Variants of a minibinder against a YhgA-like protein

The target is a bacterial YhgA-like domain-containing protein, a putative transposase.

Target sequence: MKLSKICSMNNENTSTSSMNDVSNPHDKLFRETWSNLENARSFLHHYLPHDVLRLMDLDTLEISKDSFVEKELSDYYSDMLYKVMLSGKPGFVHVLFEHKSYYDKHVHLQILEYMVKIWRLFIKQQKKKKEALPIVIPLLICHGKRSWPEDKVRLSSFLSGPVDELSGYIPDFGFQLHDLTRFTDKDIKGTVMARVVLLLFKHVFDPDLQKKLPAILSLMKSLMEKETGLQYLETVLRYLFNTMDDISAEAIREVAEQALSAKEGEYIMTLAERLRKEGEIRGEIRGKLEGKLEGKLEGKLEGKLEGLMDAIELGMILKFPDQVDQVMAEVKKIKDLDTLIKIKEAIKTAKDVSEIL

Starting binder sequence: MAPNFTASDARRALIAAFRGDDEEVARFIRSLGGESPLFERALRLARRAGEFYGRREIEDFFNSFSEEELERFAERVRREAQ

Modelled complex:
Amino acid sequence: MKLSKICSMNNENTSTSSMNDVSNPHDKLFRETWSNLENARSFLHHYLPHDVLRLMDLDTLEISKDSFVEKELSDYYSDMLYKVMLSGKPGFVHVLFEHKSYYDKHVHLQILEYMVKIWRLFIKQQKKKKEALPIVIPLLICHGKRSWPEDKVRLSSFLSGPVDELSGYIPDFGFQLHDLTRFTDKDIKGTVMARVVLLLFKHVFDPDLQKKLPAILSLMKSLMEKETGLQYLETVLRYLFNTMDDISAEAIREVAEQALSAKEGEYIMTLAERLRKEGEIRGEIRGKLEGKLEGKLEGKLEGKLEGLMDAIELGMILKFPDQVDQVMAEVKKIKDLDTLIKIKEAIKTAKDVSEIL
Amino acid sequence: MAPNFTASDARRALIAAFRGDDEEVARFIRSLGGESPLFERALRLARRAGEFYGRREIEDFFNSFSEEELERFAERVRREAQ
């Protein structure tokens, strides 16, 4: 659980955003868009090849809440798993979103690992016996500065040796690739929400995003008549403030007044001030704790001596707080491990500092 | 009034820190409602000690501290967080 809860003690009533602290703003916008089944159905309809779509019954599409991206990769990837019928048989589409131009030569191995995890989850969830394993269709969407190599979508492209002659032993597969850097804005299709998020992702690393905001926000005009539109506007605004350097609430207000209306401009100003305050407070707390903890914890054998000194200092803080610095000045001079162990044990029973040194 | 940080909160936060449960530690930091350099120092020390010594040994050490000692610590933390 990250540090997202600091702001919840005041008038913040956004029930899910403060509890769901994935610190990656790309992931949050991704999930809030593609967890909507209509957006997901529209996206697959427009972005899968005809050969796949004609076998797929989109009316059977279901959103799974399972995610397979490891925590250490969550700054670079987001994923969504969908269940769907393929020619009357159960199947899956696994959408993987790459956010930061992180080209990984071994992404095929990673995708294969996710396919295996999906199959293992499917087997585990079977209440009845032996069903055949479902087909999993991997989809990779990229929106970084560097384009993905188009000829590198099959696992066999990354194997060495006589791939053609030994094909019977190779678990070869491909994935569907959509590299937003290769799209024009006209190529972006789908529901209003899907088009907004794809345009934001496409342009987020370019300096021209601010010039594109009027057109992007104008797409949302039809949504502003509904409560879900206002919630989605908040999601978009949180994304912009967390990803764009030096964007001002006034610049966004001016765009919103032109693209939507004066009422939305005022709403944006109130919301932007609240979000800015939340982001500043959250970032301060997280940076202090994480920076102090990470910089000190990588020691090896030297770390055993430091860990023992840390335990002594903590014991002094809890038991003799007015003499911590005095005692630790003497403890720091001791390099003998056995002596430090005796001091640590003495703290457990000491009535005053004289029993420790 | 000062934040509602108790001796029980202090014990649980310190135990979470030396077990390496960073999510639980972050929850206690957020619940404090302010900053306490003493609390941050104690949490850092607990986490590092727990990483380099057996967690059972470190837990036994910190479980030897009385509720009165933890309450005095909690009071200092509340004062700093004001």
């Amino acid at each position: 659980m990250k540090l997202s809860k600091i702001c919840s003690m005041n008038n913040e009533n956004t029930s899910t955003s403060s509890m769901n602290d994935v610190s990656n703003p790309h992931d949050k916008l991704f999930r809030e868009t593609w967890s909507n089944l209509e957006n997901a159905r529209s996206f697959l309809h427009h972005y899968l090849p005809h050969d796949v779509l004609r076998l797929m019954d989109l009316d059977t599409l279901e959103i799974s809440k399972d995610s397979f991206v490891e925590k250490e990769l969550s700054d670079y990837y987001s994923d969504m798993l969908y269940k769907v019928m393929l020619s009357g048989k159960p199947g899956f589409v696994h959408v993987l979103f790459e956010h930061k131009s992180y080209y990984d030569k071994h992404v095929h191995l990673q995708i294969l690992e996710y396919m295996v995890k999906i199959w293992r989850l499917f087997i585990k969830q079977q209440k009845k016996k032996k069903e055949a394993l479902p087909i999993v269709i991997p989809l990779l969407i990229c929106h970084g500065k560097r384009s993905w190599p188009e000829d590198k979508v099959r696992l066999s492209s990354f194997l060495s040796g006589p791939v053609d002659e030994l094909s019977g032993y190779i678990p070869d597969f491909g994935f569907q690739l959509h590299d937003l850097t290769r799209f024009t804005d006209k190529d972006i299709k789908g529901t209003v929400m899907a088009r907004v998020v794809l345009l934001l992702f496409k342009h987020v690393f370019d300096p021209d995003l601010q010039k594109k905001l009027p057109a992007i926000l104008s797409l949302m005009k039809s949504l502003m008549e509904k409560e879900t539109g206002l919630q989605y506007l908040e999601t978009v605004l949180r994304y912009l403030f967390n990803t764009m350097d030096d964007i001002s609430a006034e610049a966004i207000r001016e765009v919103a007044e032109q693209a939507l209306s004066a009422k939305e401009g005022e709403y944006i100003m109130t919301l932007a001030e609240r979000l800015r305050k939340e982001g500043e407070i959250r970032g301060e707390i997280r940076g202090k704790l994480e920076g102090k903890l990470e910089g000190k914890l990588e020691g090896k054998l030297e770390g055993k001596l430091e860990g023992l000194m840390d335990a002594i200092e903590l014991g002094m803080i809890l038991k003799f707080p007015d003499q911590v610095d005095q005692v630790m000045a003497e403890v720091k001079k001791i390099k003998d491990l056995d002596t430090l162990i005796k001091i640590k044990e003495a703290i457990k029973t000491a009535k005053d500092v004289s029993e420790i040194l | 009034m000062a934040p509602n940080f108790t001796a029980s909160d202090a014990r649980r936060a310190l135990i979470a820190a030396f077990r390496g449960d960073d999510e639980e530690v972050a929850r206690f930091i957020r619940s404090l409602g302010g900053e306490s350099p003493l609390f941050e120092r104690a949490l850092r020390l607990a986490r590092r000690a727990g990483e380099f010594y057996g967690r059972r040994e470190i837990e036994d050490f910190f479980n030897s501290f009385s509720e009165e000692e933890l309450e005095r610590f909690a009071e200092r933390v509340r004062r700093e967080a004001q």

All structures and binding effects here are computed predictions, not measurements.

1. What is the predicted effect on binding of the edit Leu70Met in the starting binder? Result: Positive, and by a large margin. In binder helix 5, Leu70 only grazes the target's Leu318, whereas Met70 packs against it. The longer, flexible side chain probably reaches this hydrophobic spot more easily, though the binder also shifts and other contacts change. This mutant becomes the template, the best design so far, on which the next edit is made.

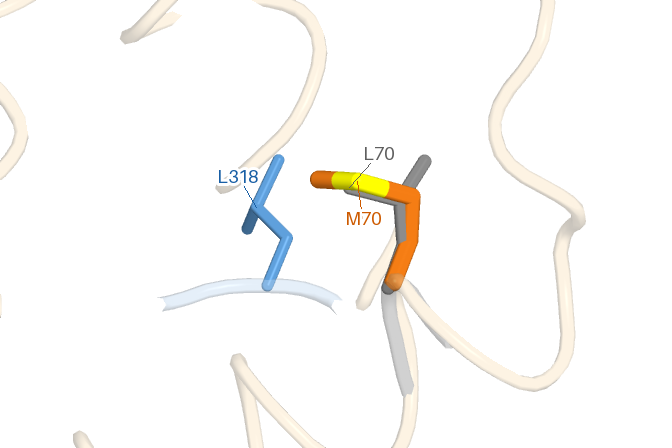
Leu70Met beside target Leu318, with the old side chain in gray, the new one in orange and the target residue in blue. Each close-up shows one of several predicted models, with close polar atoms joined by dashes; the discussion ignores those that don't recur across predictions.

2. What is the binding verdict on Glu51Gln? Result: Unfavorable, with weaker predicted binding. Glu51, in binder helix 3, rests against target Leu289, while Gln51 finds no lasting partner. The two are similar in size, so removing the charge may be what unsettles this contact and the pose. The template keeps Glu51.

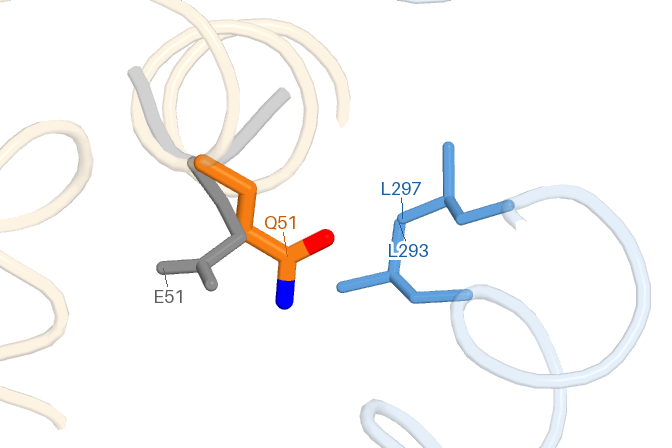
Glu51Gln with target Leu293 and Leu297.

3. True or false: the Arg27Trp mutant is predicted to bind less tightly than the template. Result: False; modelled binding is roughly equal. Neither side chain at this position in binder helix 2 steadily touches the target, which probably explains why such a drastic swap matters so little. Arg27 stays.

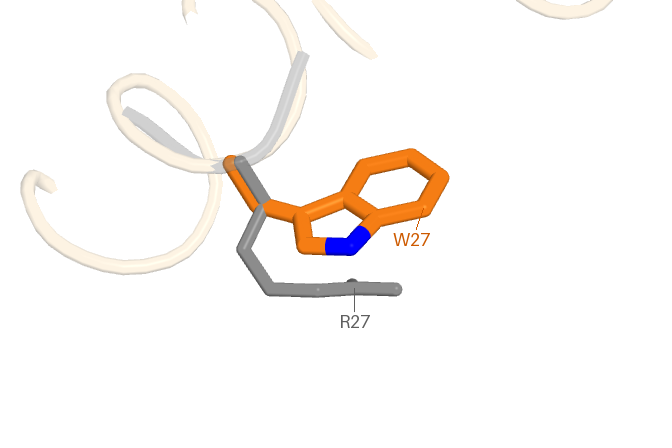
Arg27Trp, with no target residue near enough to draw.

4. Does Phe62Leu improve the binder's affinity for the target? Result: Yes, predicted affinity improves. In the template, Phe62 of helix 4 has no stable target contact, but Leu62 settles against target Leu314. A smaller aliphatic side chain seems to fit here better than a rigid ring. The edit joins Leu70Met in the template.

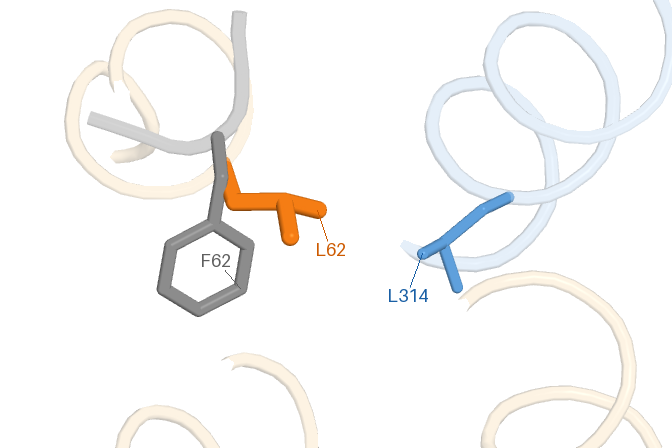
Phe62Leu beside target Leu314.

5. How is Tyr53Glu expected to affect binding? Result: Negatively, and strongly so. Tyr53, in binder helix 3, lies against target Lys304 and Gly307. Glu53 retains Gly307, touches target Leu308 and hydrogen bonds to its backbone, but loses Lys304. Glycine leaves room on a helix surface for a flat ring, and the new bond probably cannot repay replacing that ring with a charge that prefers water. Tyr53 is retained.

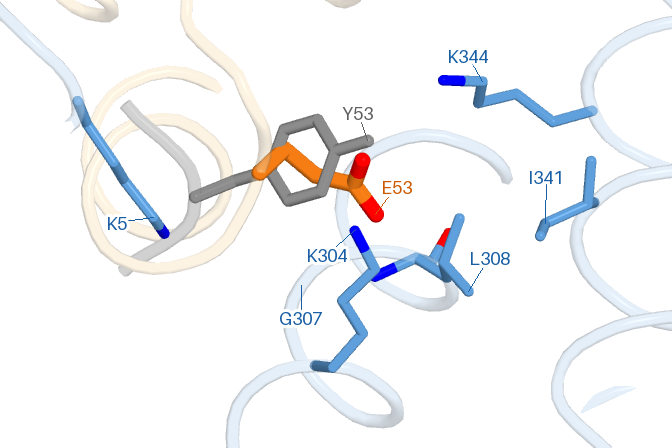
Tyr53Glu among target residues including Lys304, Gly307 and Leu308.

6. What is the binding verdict on Ile58Phe? Result: Unfavorable, as computed binding weakens. Ile58, in binder helix 4, just brushes target Ala311. Phe58 reaches target Leu314, but the binder's Leu62 loses its hold there, and binder Ala49 and Phe61 part from target Ala311 and Ile347, respectively. The bulky ring appears to gain its contact at its neighbors' expense. The edit is dropped.

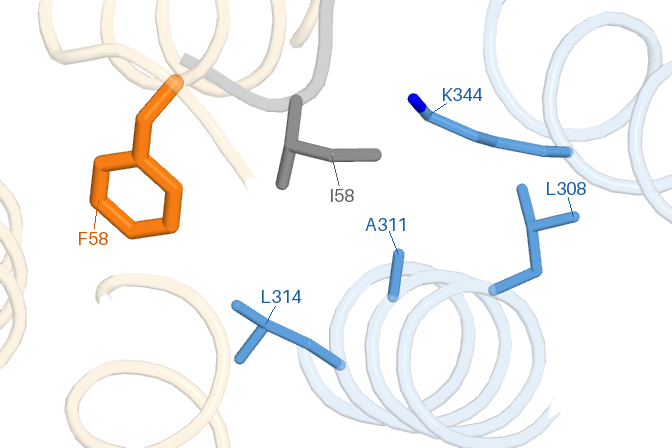
Ile58Phe with target Leu308, Ala311, Leu314 and Lys344.

7. True or false: the Leu62Tyr mutant is predicted to bind less tightly than the template. Result: True; modelled binding is far weaker. Tyr62 keeps leucine's contact with target Leu314 and adds Ala311, while Ser64, also in binder helix 4, loses target Lys348. Together with mutant 4, this suggests that rings fit poorly here, and a hydroxyl may be costly in nonpolar surroundings. Leu62 remains.

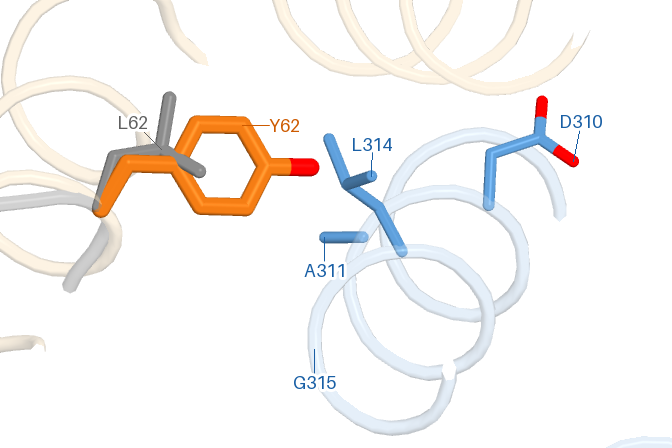
Leu62Tyr with target Asp310, Ala311, Leu314 and Gly315.

8. Could you say whether Leu38Asp improves affinity? Result: No, predicted affinity drops. Leu38, in binder helix 3, lightly touches target Ile317, whereas Asp38 holds no steady contact. The salt bridge from binder Arg48 to target Glu306 also disappears. A short, charged side chain is probably a poor neighbor for a hydrophobic isoleucine. The template keeps Leu38.

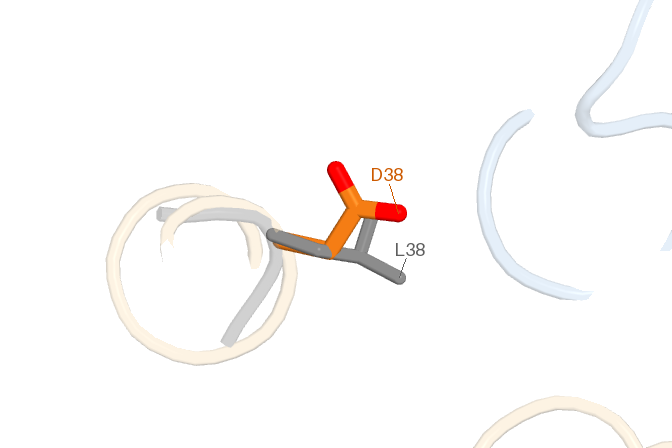
Leu38Asp, with no target residue close enough to show.

9. What is the predicted effect of Phe61Tyr on binding? Result: Neutral. Phe61, in binder helix 4, nestles among target Gly315, Lys344, Ile347 and Lys348. Tyr61 gives up Ile347 but keeps the rest and hydrogen bonds to the Lys344 backbone. The polar gain may roughly offset the lost packing. Phe61 stays.

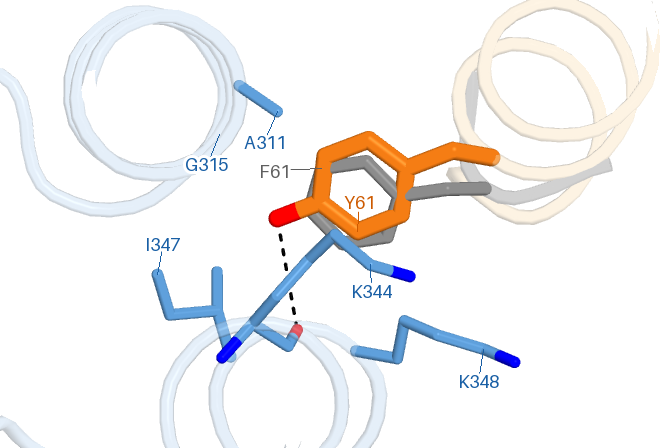
Phe61Tyr among target residues including Gly315, Lys344, Ile347 and Lys348.

10. What is the binding verdict on Arg19Glu? Result: Unfavorable, with weaker binding expected. Neither residue at this site in binder helix 1 steadily contacts the target, so direct contacts do not explain the result. The charge reversal may act through the shifted pose, in which binder Phe61 trades target Gly315 and Ile347 for Leu314. Arg19 is kept.

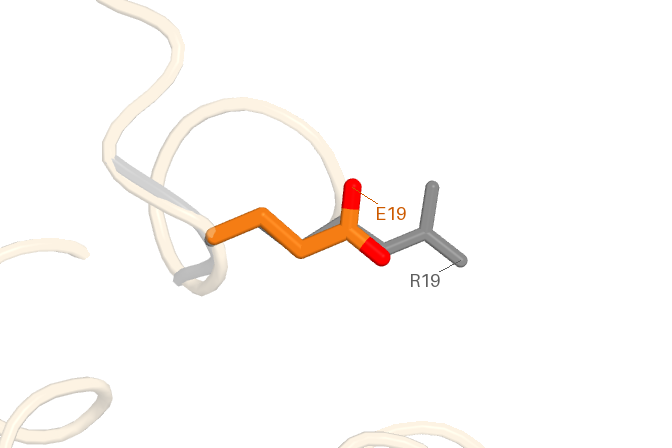
Arg19Glu, with no target residue within drawing range.

11. True or false: the Ile58Met mutant is predicted to bind less tightly than the template. Result: False; it is predicted to bind more tightly. Met58 packs against target Ala311, which isoleucine only skimmed. An unbranched, flexible chain probably fits beside this small residue better than isoleucine or phenylalanine does. The gain comes even though binder Arg48 loses its salt bridge to target Glu306 and binder Leu62 leaves target Leu314. The edit enters the template.

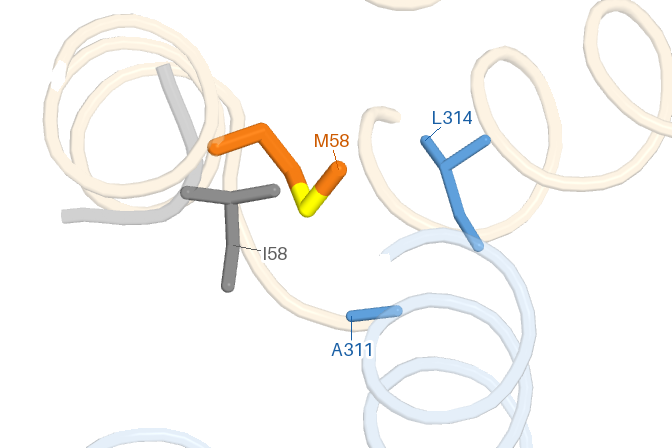
Ile58Met with target Ala311 and Leu314.

12. Does Ser64Gly improve affinity for the target? Result: No, computed affinity is steady. Ser64, in binder helix 4, leans on target Lys348, which Gly64 hardly reaches. This small side chain seems to contribute little. The template is unchanged.

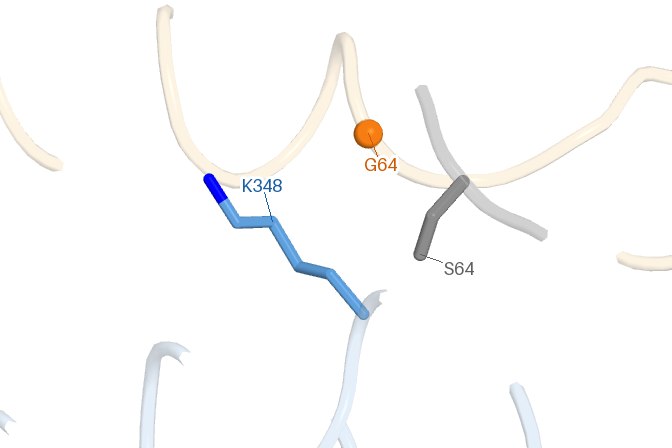
Ser64Gly beside target Lys348.

13. What is the modelled effect of Phe65Ser on binding? Result: Negative, and the loss is large. From the binder loop between helices 4 and 5, Phe65 spans target Gly315, Leu318, Lys319 and Ile347. Ser65 merely grazes Leu318 and Lys319, and binder Glu69 loses its salt bridge to that lysine. Small, polar serine probably leaves a largely hydrophobic patch uncovered. Phe65 remains.

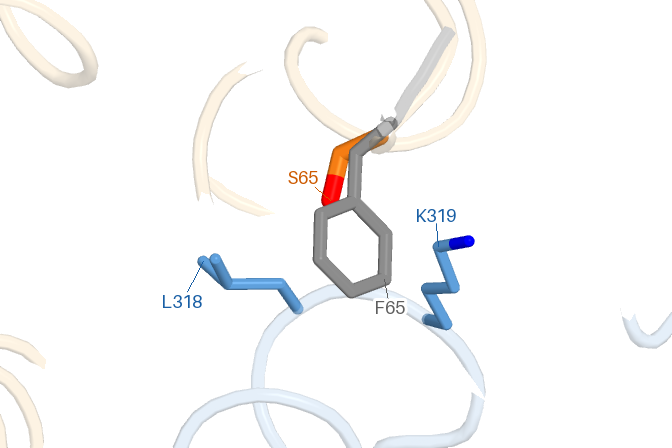
Phe65Ser with target Leu318 and Lys319.

14. What is the binding verdict on Glu40Asp? Result: Indifferent, with no real change predicted. Glu40, in binder helix 3, makes only glancing contact with target Leu3, and the shorter Asp40 has no steady partner. With the charge preserved, there is probably little to lose. The edit is not carried forward.

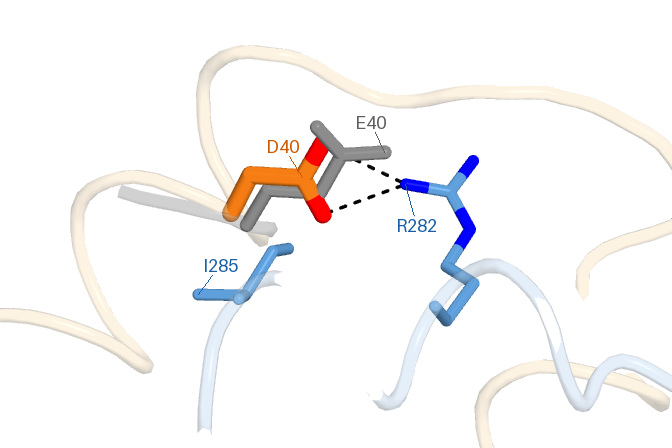
Glu40Asp with target Arg282 and Ile285.

The best design overall is Ile58Met+Phe62Leu+Leu70Met. It is predicted to bind far better than the start, and its interface is modelled with confidence.

Final binder sequence: MAPNFTASDARRALIAAFRGDDEEVARFIRSLGGESPLFERALRLARRAGEFYGRREMEDFLNSFSEEEMERFAERVRREAQ

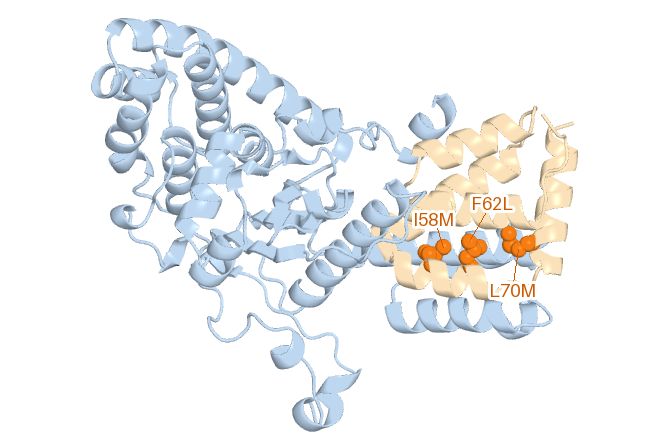
The whole final complex, with the target in pale blue, the binder in pale orange and the side chains of Ile58Met+Phe62Leu+Leu70Met as orange spheres.

The predictions favor a binder that covers the target's helical surface from Gly303 to Lys319, together with Lys344, Ile347 and Lys348. They favor aromatic rings at binder positions 53 and 65, and accept either phenylalanine or tyrosine at 61. Methionine is preferred at 70, against target Leu318, and at 58, against target Ala311, while leucine is the best residue tried at 62.

In the final model, binder Leu14, Leu45 and Phe73 add hydrophobic packing. Salt bridges link binder Arg41 to target Glu313 and Asp325, binder Arg48 to target Asp310, and binder Glu69 to target Lys319, though no mutant tests these supporting positions.

The predictions disfavor rings at binder positions 58 and 62, serine at 65, acidic residues at 19, 38 and 53, and glutamine in place of Glu51. The edits tried at 27, 40 and 64 make little predicted difference.